The starting design was a 70-residue minibinder, modelled against a four helix bundle protein from the Patescibacteria group. All structures and effects on binding described here were inferred by computation, and none was observed experimentally.

Target sequence: MKNYDIHERIFNFIVRVIEFSDKLPKTYTNLIILNQITRSVTSMGANDQEADGALTKKDFIHGFTLVRKEGKETVFWLRLIGKISLKQSKELEDLIKEGGEIVAIVSTIIKNTSKNNKLSK

Starting binder sequence: MFRFMPFHGDDGRIYALQVVQEGGRYRVALAGPIDLADPDADFVVLSRAEVDRKAAESAPFRDALEKALA

The binder's first strand lay along the target's N-terminal segment, with a backbone hydrogen bond from Phe4 to target Ile6 and a salt bridge from Arg3 to target Asp5. Binder His8, Ile14 and a loop containing Ile34 through Phe43 met the target helix that carries Glu101 through Lys115. Each trial was compared with the reference, meaning the best design up to that point, which at first was the starting design.

## Trial 1: Phe43 to Leu

Binder loop residue Phe43, which rested against target Thr108, Ile109 and Asn112, was changed to Leu. The variant scored far below the reference. It could not be placed confidently on the target, and the smaller aliphatic side chain probably covered less of this helical surface than the ring had.

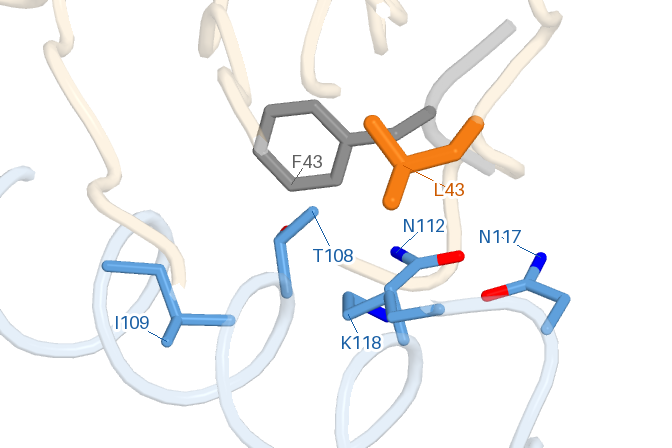
Phe43 to Leu near target Thr108, Ile109 and Asn112, with the old side chain in gray, the new one in orange and target residues in blue. Throughout, dashed lines are the polar contacts of just the one model drawn; the text counts only contacts that most of the models share.

## Trial 2: Phe4 to Val

In the binder's first strand, Val replaced Phe4, which hydrogen-bonded through its backbone to target Ile6 and packed against Ile6 and Ile109. A large predicted loss followed, with no reliable binding mode. Val generally suits strands and has the same backbone groups, so its shorter reach toward the two isoleucines was the likelier cause.

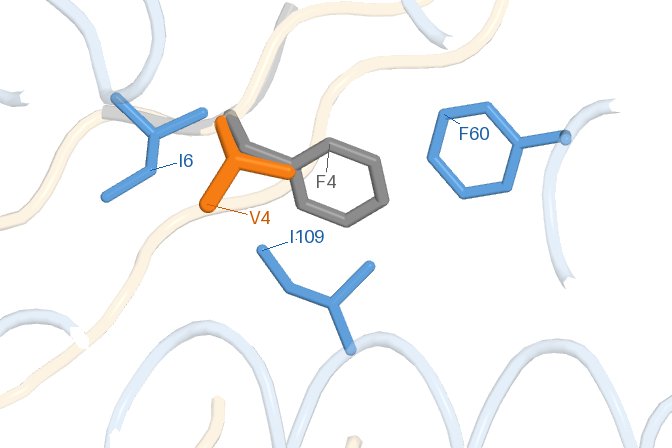
Phe4 to Val, with target Ile6, Phe60 and Ile109.

## Trial 3: His8 to Leu

His8, also in the binder's first strand, formed a hydrogen bond to target Glu101 and was changed to Leu. By the model, the variant was much less likely to bind, and its position was uncertain. A Leu side chain cannot donate a hydrogen bond, which may have left the carboxylate without a partner.

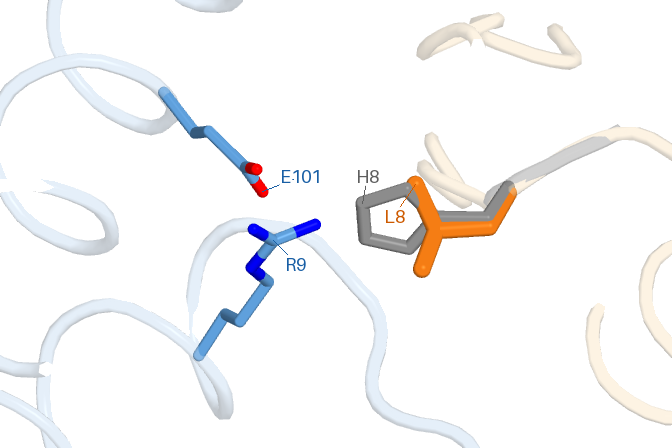
His8 to Leu, overlaid on the reference pose, with target Arg9 and Glu101.

## Trial 4: Ile14 to Arg

Arg was substituted for Ile14, which reached from the binder's second strand to target Glu101 and Ile105. This was expected to reduce affinity sharply. No dependable complex emerged. Although Arg can pair with Glu, a long, charged side chain was probably a poor neighbor for nonpolar Ile105.

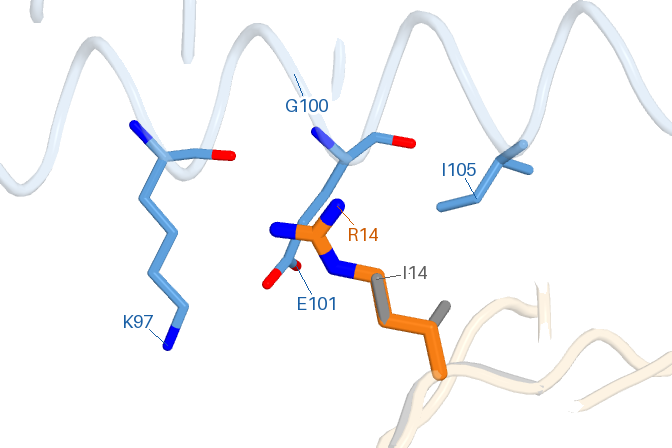
Ile14 to Arg, overlaid on the reference pose, with target Lys97, Gly100, Glu101 and Ile105.

## Trial 5: Ala31 to Ser

Ala31, in the binder's third strand, only grazed target Thr108 and was changed to Ser. The result was a large predicted loss, and the binding mode was unresolved. So slight a contact did not explain the effect, though the added hydroxyl might have disturbed the binder's own packing.

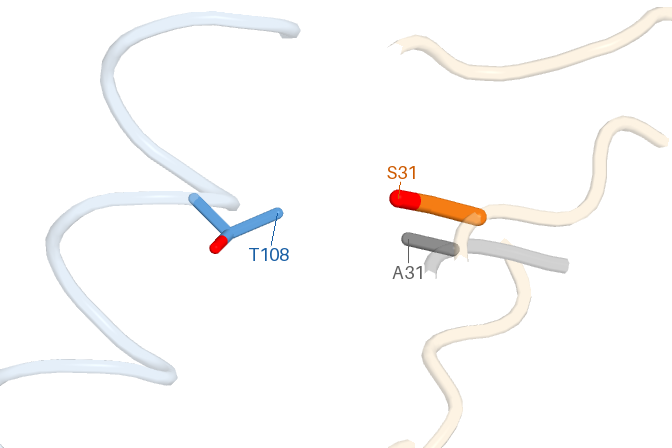
Ala31 to Ser, with target Thr108.

## Trial 6: Phe2 to Asp, Phe4 to Leu, Ala41 to Met

Three binder substitutions were combined: Phe2 to Asp, Phe4 to Leu and Ala41 to Met. In the first strand, Phe2 had contacted target Phe60, and Phe4 had met Ile6 and Ile109, while loop residue Ala41 brushed Thr108. The combination scored far below the reference and had no trustworthy placement. Removal of the Phe4 ring may have contributed, as in trial 2, but the three effects could not be separated.

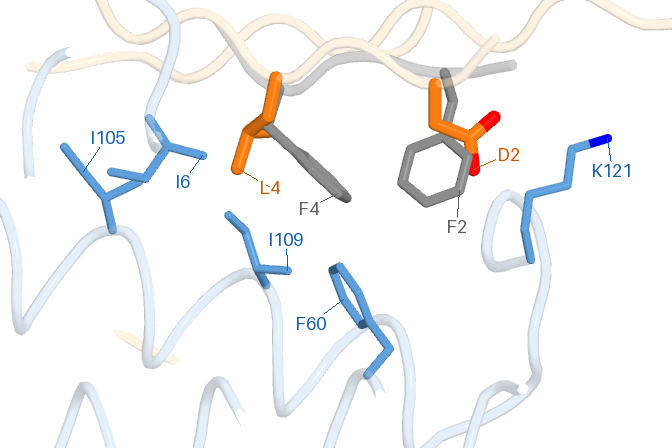
Phe4 to Leu and Phe2 to Asp, overlaid on the reference pose, with target Ile6, Phe60 and Ile109.

## Trial 7: Asp35 to Asn, Leu36 to Phe, Pro39 to Gly

The binder loop received Asp35 to Asn, Leu36 to Phe and Pro39 to Gly. Asp35 had lightly touched target Ala104, Leu36 had leaned on Glu101, and Pro39 had covered Ala104 and Ser107. Together the changes were expected to reduce affinity greatly, and new contacts could not be assigned. Extra bulk at position 36 or a loop loosened by Gly could have been responsible, although neither was tested alone.

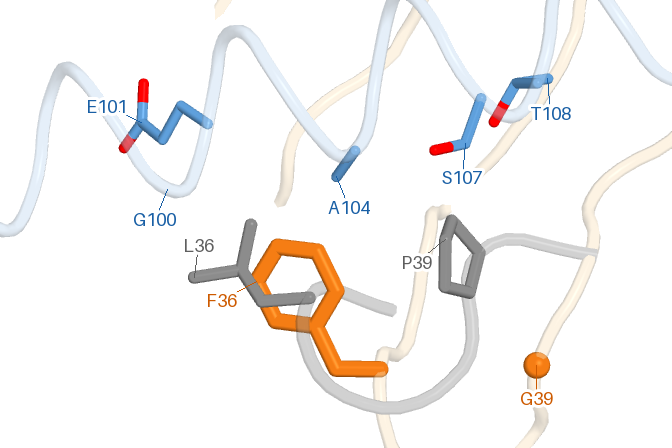
Leu36 to Phe and Pro39 to Gly, overlaid on the reference pose, with target Glu101, Ala104 and Ser107.

## Trial 8: Ile34 to Phe

Phe took the place of binder loop residue Ile34, which sat against target Ala104, Ile105 and Thr108. The model rated this variant far less likely to bind and gave it no clear orientation. The space over Ala104 appeared to accommodate a compact branched side chain better than a rigid ring.

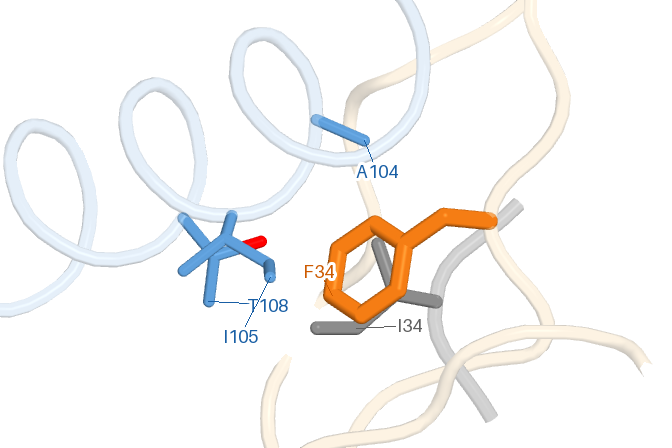
Ile34 to Phe, with target Ala104, Ile105 and Thr108.

## Trial 9: Ile14 to Tyr, Asp40 to Gln, Val45 to Phe

This trial joined Ile14 to Tyr with two binder loop substitutions, Asp40 to Gln and Val45 to Phe. Ile14 had packed against target Glu101 and Ile105, Asp40 had scarcely reached Lys111, and Val45 had no consistent target contact. The predicted loss was large, leaving the complex poorly defined. Crowding by Tyr at position 14 was plausible, but either loop change could also have mattered.

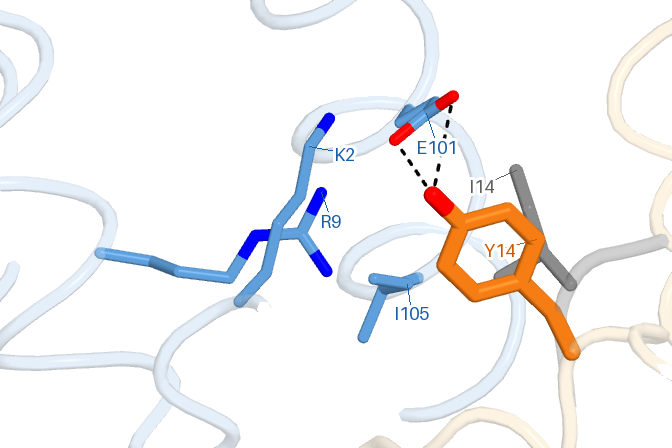
Ile14 to Tyr, with target Arg9, Glu101 and Ile105.

## Trial 10: Arg27 to Leu

Arg27, in the binder's third strand, lay against Leu119 near the target's C terminus and was changed to Leu. The variant scored far below the reference, without a credible docked arrangement. The original contact offered little explanation, since two leucines would ordinarily be compatible.

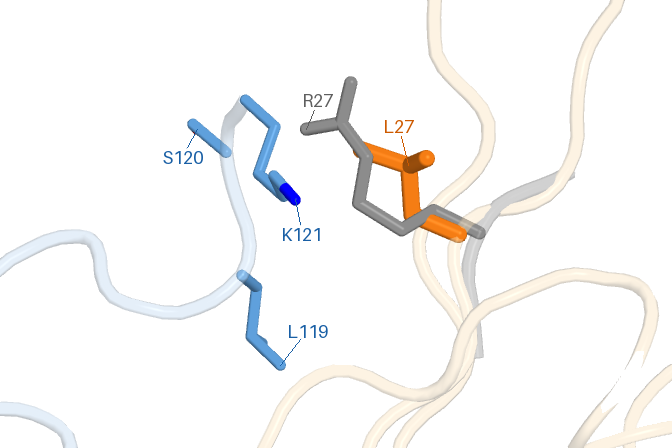
Arg27 to Leu, with target Leu119, Ser120 and Lys121.

## Trial 11: Arg27 to Phe

The same binder residue, Arg27 beside target Leu119, was next changed to Phe. Affinity was again expected to fall steeply, and the interface could not be defined. The losses with both aliphatic and aromatic replacements suggested that the charge or polarity of Arg mattered, possibly to the binder itself.

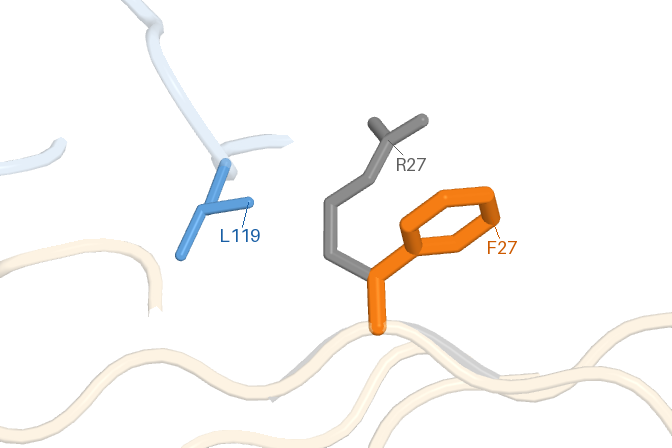
Arg27 to Phe, overlaid on the reference pose, with target Leu119.

## Trial 12: Ile14 to Met

Met replaced binder Ile14, the second-strand residue facing target Glu101 and Ile105. This design scored below the reference, which remained the starting design. Met14 reached both target residues, but binder Ile34 lost its contact with Ile105. A flexible, unbranched chain may have filled the site less snugly than a branched one.

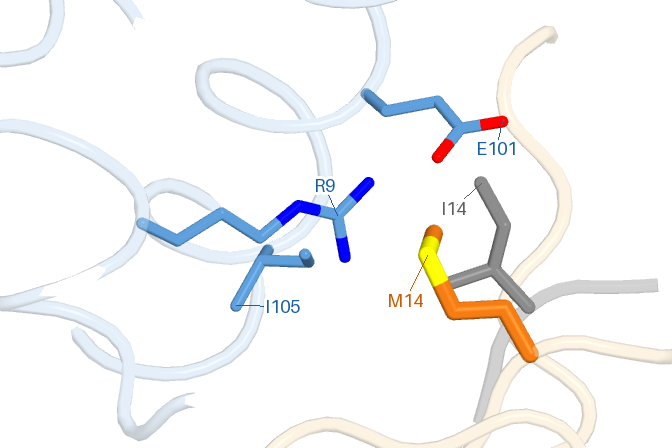
Ile14 to Met, with target Arg9, Glu101 and Ile105.

## Trial 13: Phe2 to Thr

Phe2, at the start of the binder's first strand, contacted target Phe60 and was changed to Thr. The substitution was expected to enhance affinity, and the variant became the reference. Thr2 made no persistent target contact, while binder Leu36 gained one with Gly100. These contacts did not readily explain the gain, although a small, strand-favoring polar residue may have suited the chain's end better than a ring.

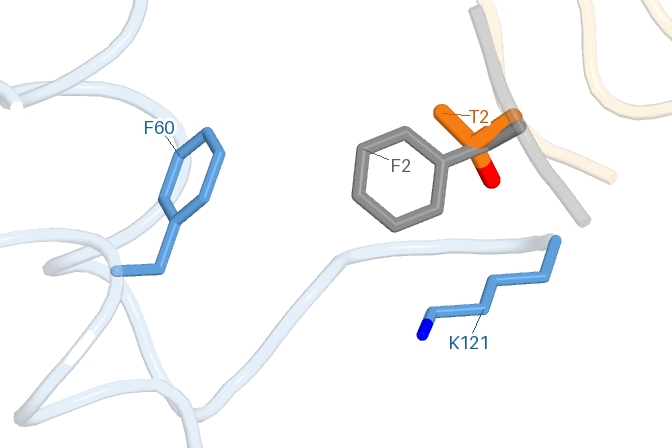
Phe2 to Thr, with target Phe60 and Lys121.

## Trial 14: Lys67 to Trp

In the binder's second helix, Trp replaced Lys67, which only skimmed target Asn3 in the new reference. The variant scored about level with the reference and was not carried forward. Trp67 packed against target Asn3 and Tyr4, but binder Arg27 lost its packing and hydrogen bond with Lys121, and Leu36 lost its contact with Gly100. The gains and losses may have offset each other.

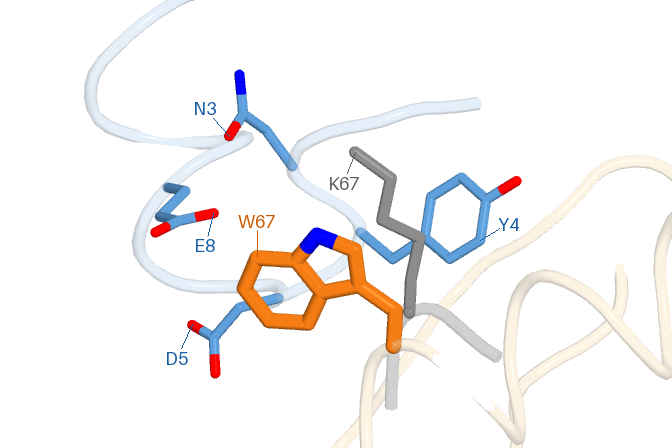
Lys67 to Trp, with target Asn3, Tyr4, Asp5 and Glu8.

## Trial 15: Ile14 to Leu

Binder Ile14, still against target Glu101 and Ile105, was changed to Leu. This gave a predicted gain, and Leu14 joined Thr2 in the reference. Leu kept both contacts, while binder Ile34 lost its contact with Ile105. The Met variant had shown the same pattern, so the difference probably lay in shape, with Leu fitting more closely than Ile or Met and avoiding the charge of Arg and the bulk of Tyr.

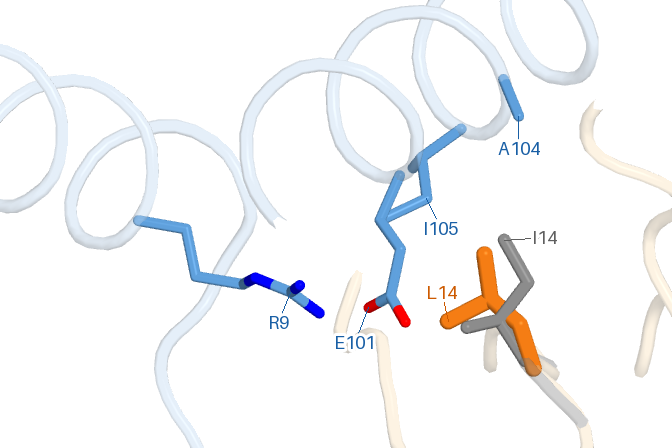
Ile14 to Leu, with target Arg9, Glu101, Ala104 and Ile105.

## Trial 16: Pro6 to Ser, Leu36 to Thr, Lys67 to Asp

The binder received Pro6 to Ser in the first strand, Leu36 to Thr in the loop and Lys67 to Asp in the second helix. In the reference, Pro6 touched target Asp5, Ile6, Arg9 and Ile105; Leu36 touched Gly100, Glu101 and Ala104; and Lys67 touched Asn3. The variant scored above the reference and replaced it, carrying all three substitutions forward.

The binder shifted on the target. Ser6 formed a backbone-to-backbone hydrogen bond with target Tyr4 and a hydrogen bond to Arg9, while staying against Ile105. Thr36 contacted target Glu101 and Ala104, and binder Asp67, Phe7 and Asp63 all met Tyr4. Binder Phe4 exchanged its packing against Ile6 for Phe60, and Arg3 and Met5 stopped packing against target Asp5 and Asn3, respectively. Unlike Pro, Ser has a backbone NH and a hydroxyl, which plausibly improved pairing along the strand, but no single substitution could be credited.

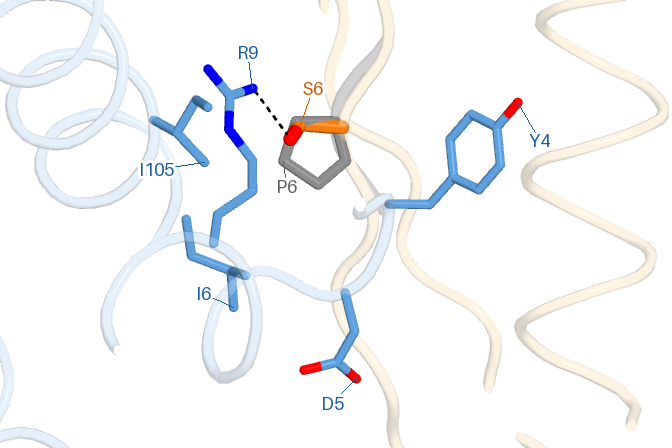
Pro6 to Ser, with target Tyr4, Asp5, Ile6, Arg9 and Ile105.

## Trial 17: Thr36 to Pro

Binder loop residue Thr36, resting on target Glu101 and Ala104, was changed to Pro. Predicted binding was essentially unchanged, and the reference kept Thr. Pro36 made only glancing contacts with target Gly100, Glu101 and Ala104, suggesting that close packing at this position contributed little.

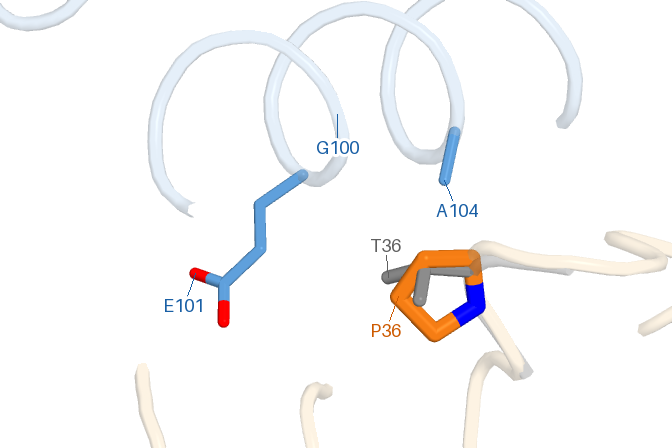
Thr36 to Pro, with target Gly100, Glu101 and Ala104.

## The best design and what the target favored

The best design was that of trial 16, carrying Phe2 to Thr, Pro6 to Ser, Ile14 to Leu, Leu36 to Thr and Lys67 to Asp. It scored far above the starting design, and its interface was predicted with confidence.

Final binder sequence: MTRFMSFHGDDGRLYALQVVQEGGRYRVALAGPIDTADPDADFVVLSRAEVDRKAAESAPFRDALEDALA

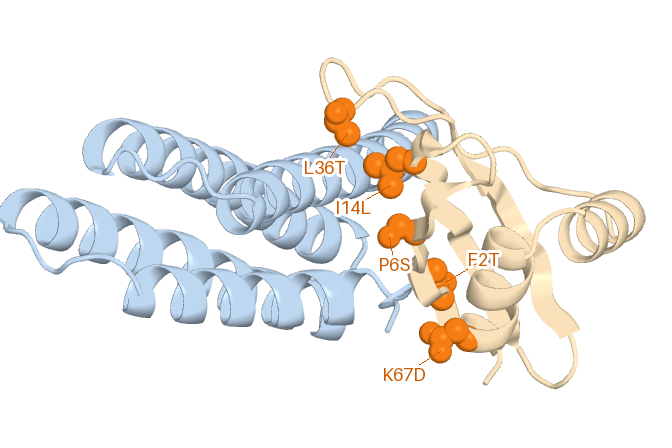
The final complex, with the target in pale blue, the binder in pale orange and side chains that differ from the start as orange spheres.

The predictions favored a binder strand paired with the backbone of target Tyr4 and Ile6. In the best design, this strand offered Arg3 to target Asp5, aromatic Phe4 to Phe60 and Ile109, small polar Ser6 to Arg9, and hydrogen-bonding His8 to Glu101. Binder Met5, Phe7 and the second helix gathered around target Tyr4.

Along the target helix, the predictions favored nonpolar side chains of matched size: binder Leu14 against Ile105, compact Ile34 over Ala104 and Thr108, and aromatic Phe43 across Thr108, Ile109 and Asn112. Binder Asp40 and Asp42 added salt bridges to target Lys111, and Asp42 to Lys115, although their contributions were not isolated. Binder position 2 did better with Thr than Phe, and positions 36 and 67 tolerated several residue types.

The changes to avoid in the binder, by the model, were smaller aliphatic residues in place of Phe4 or Phe43, nonpolar replacements for His8 or Arg27, long or charged side chains at position 14, a ring at position 34, and Ser in place of Ala31.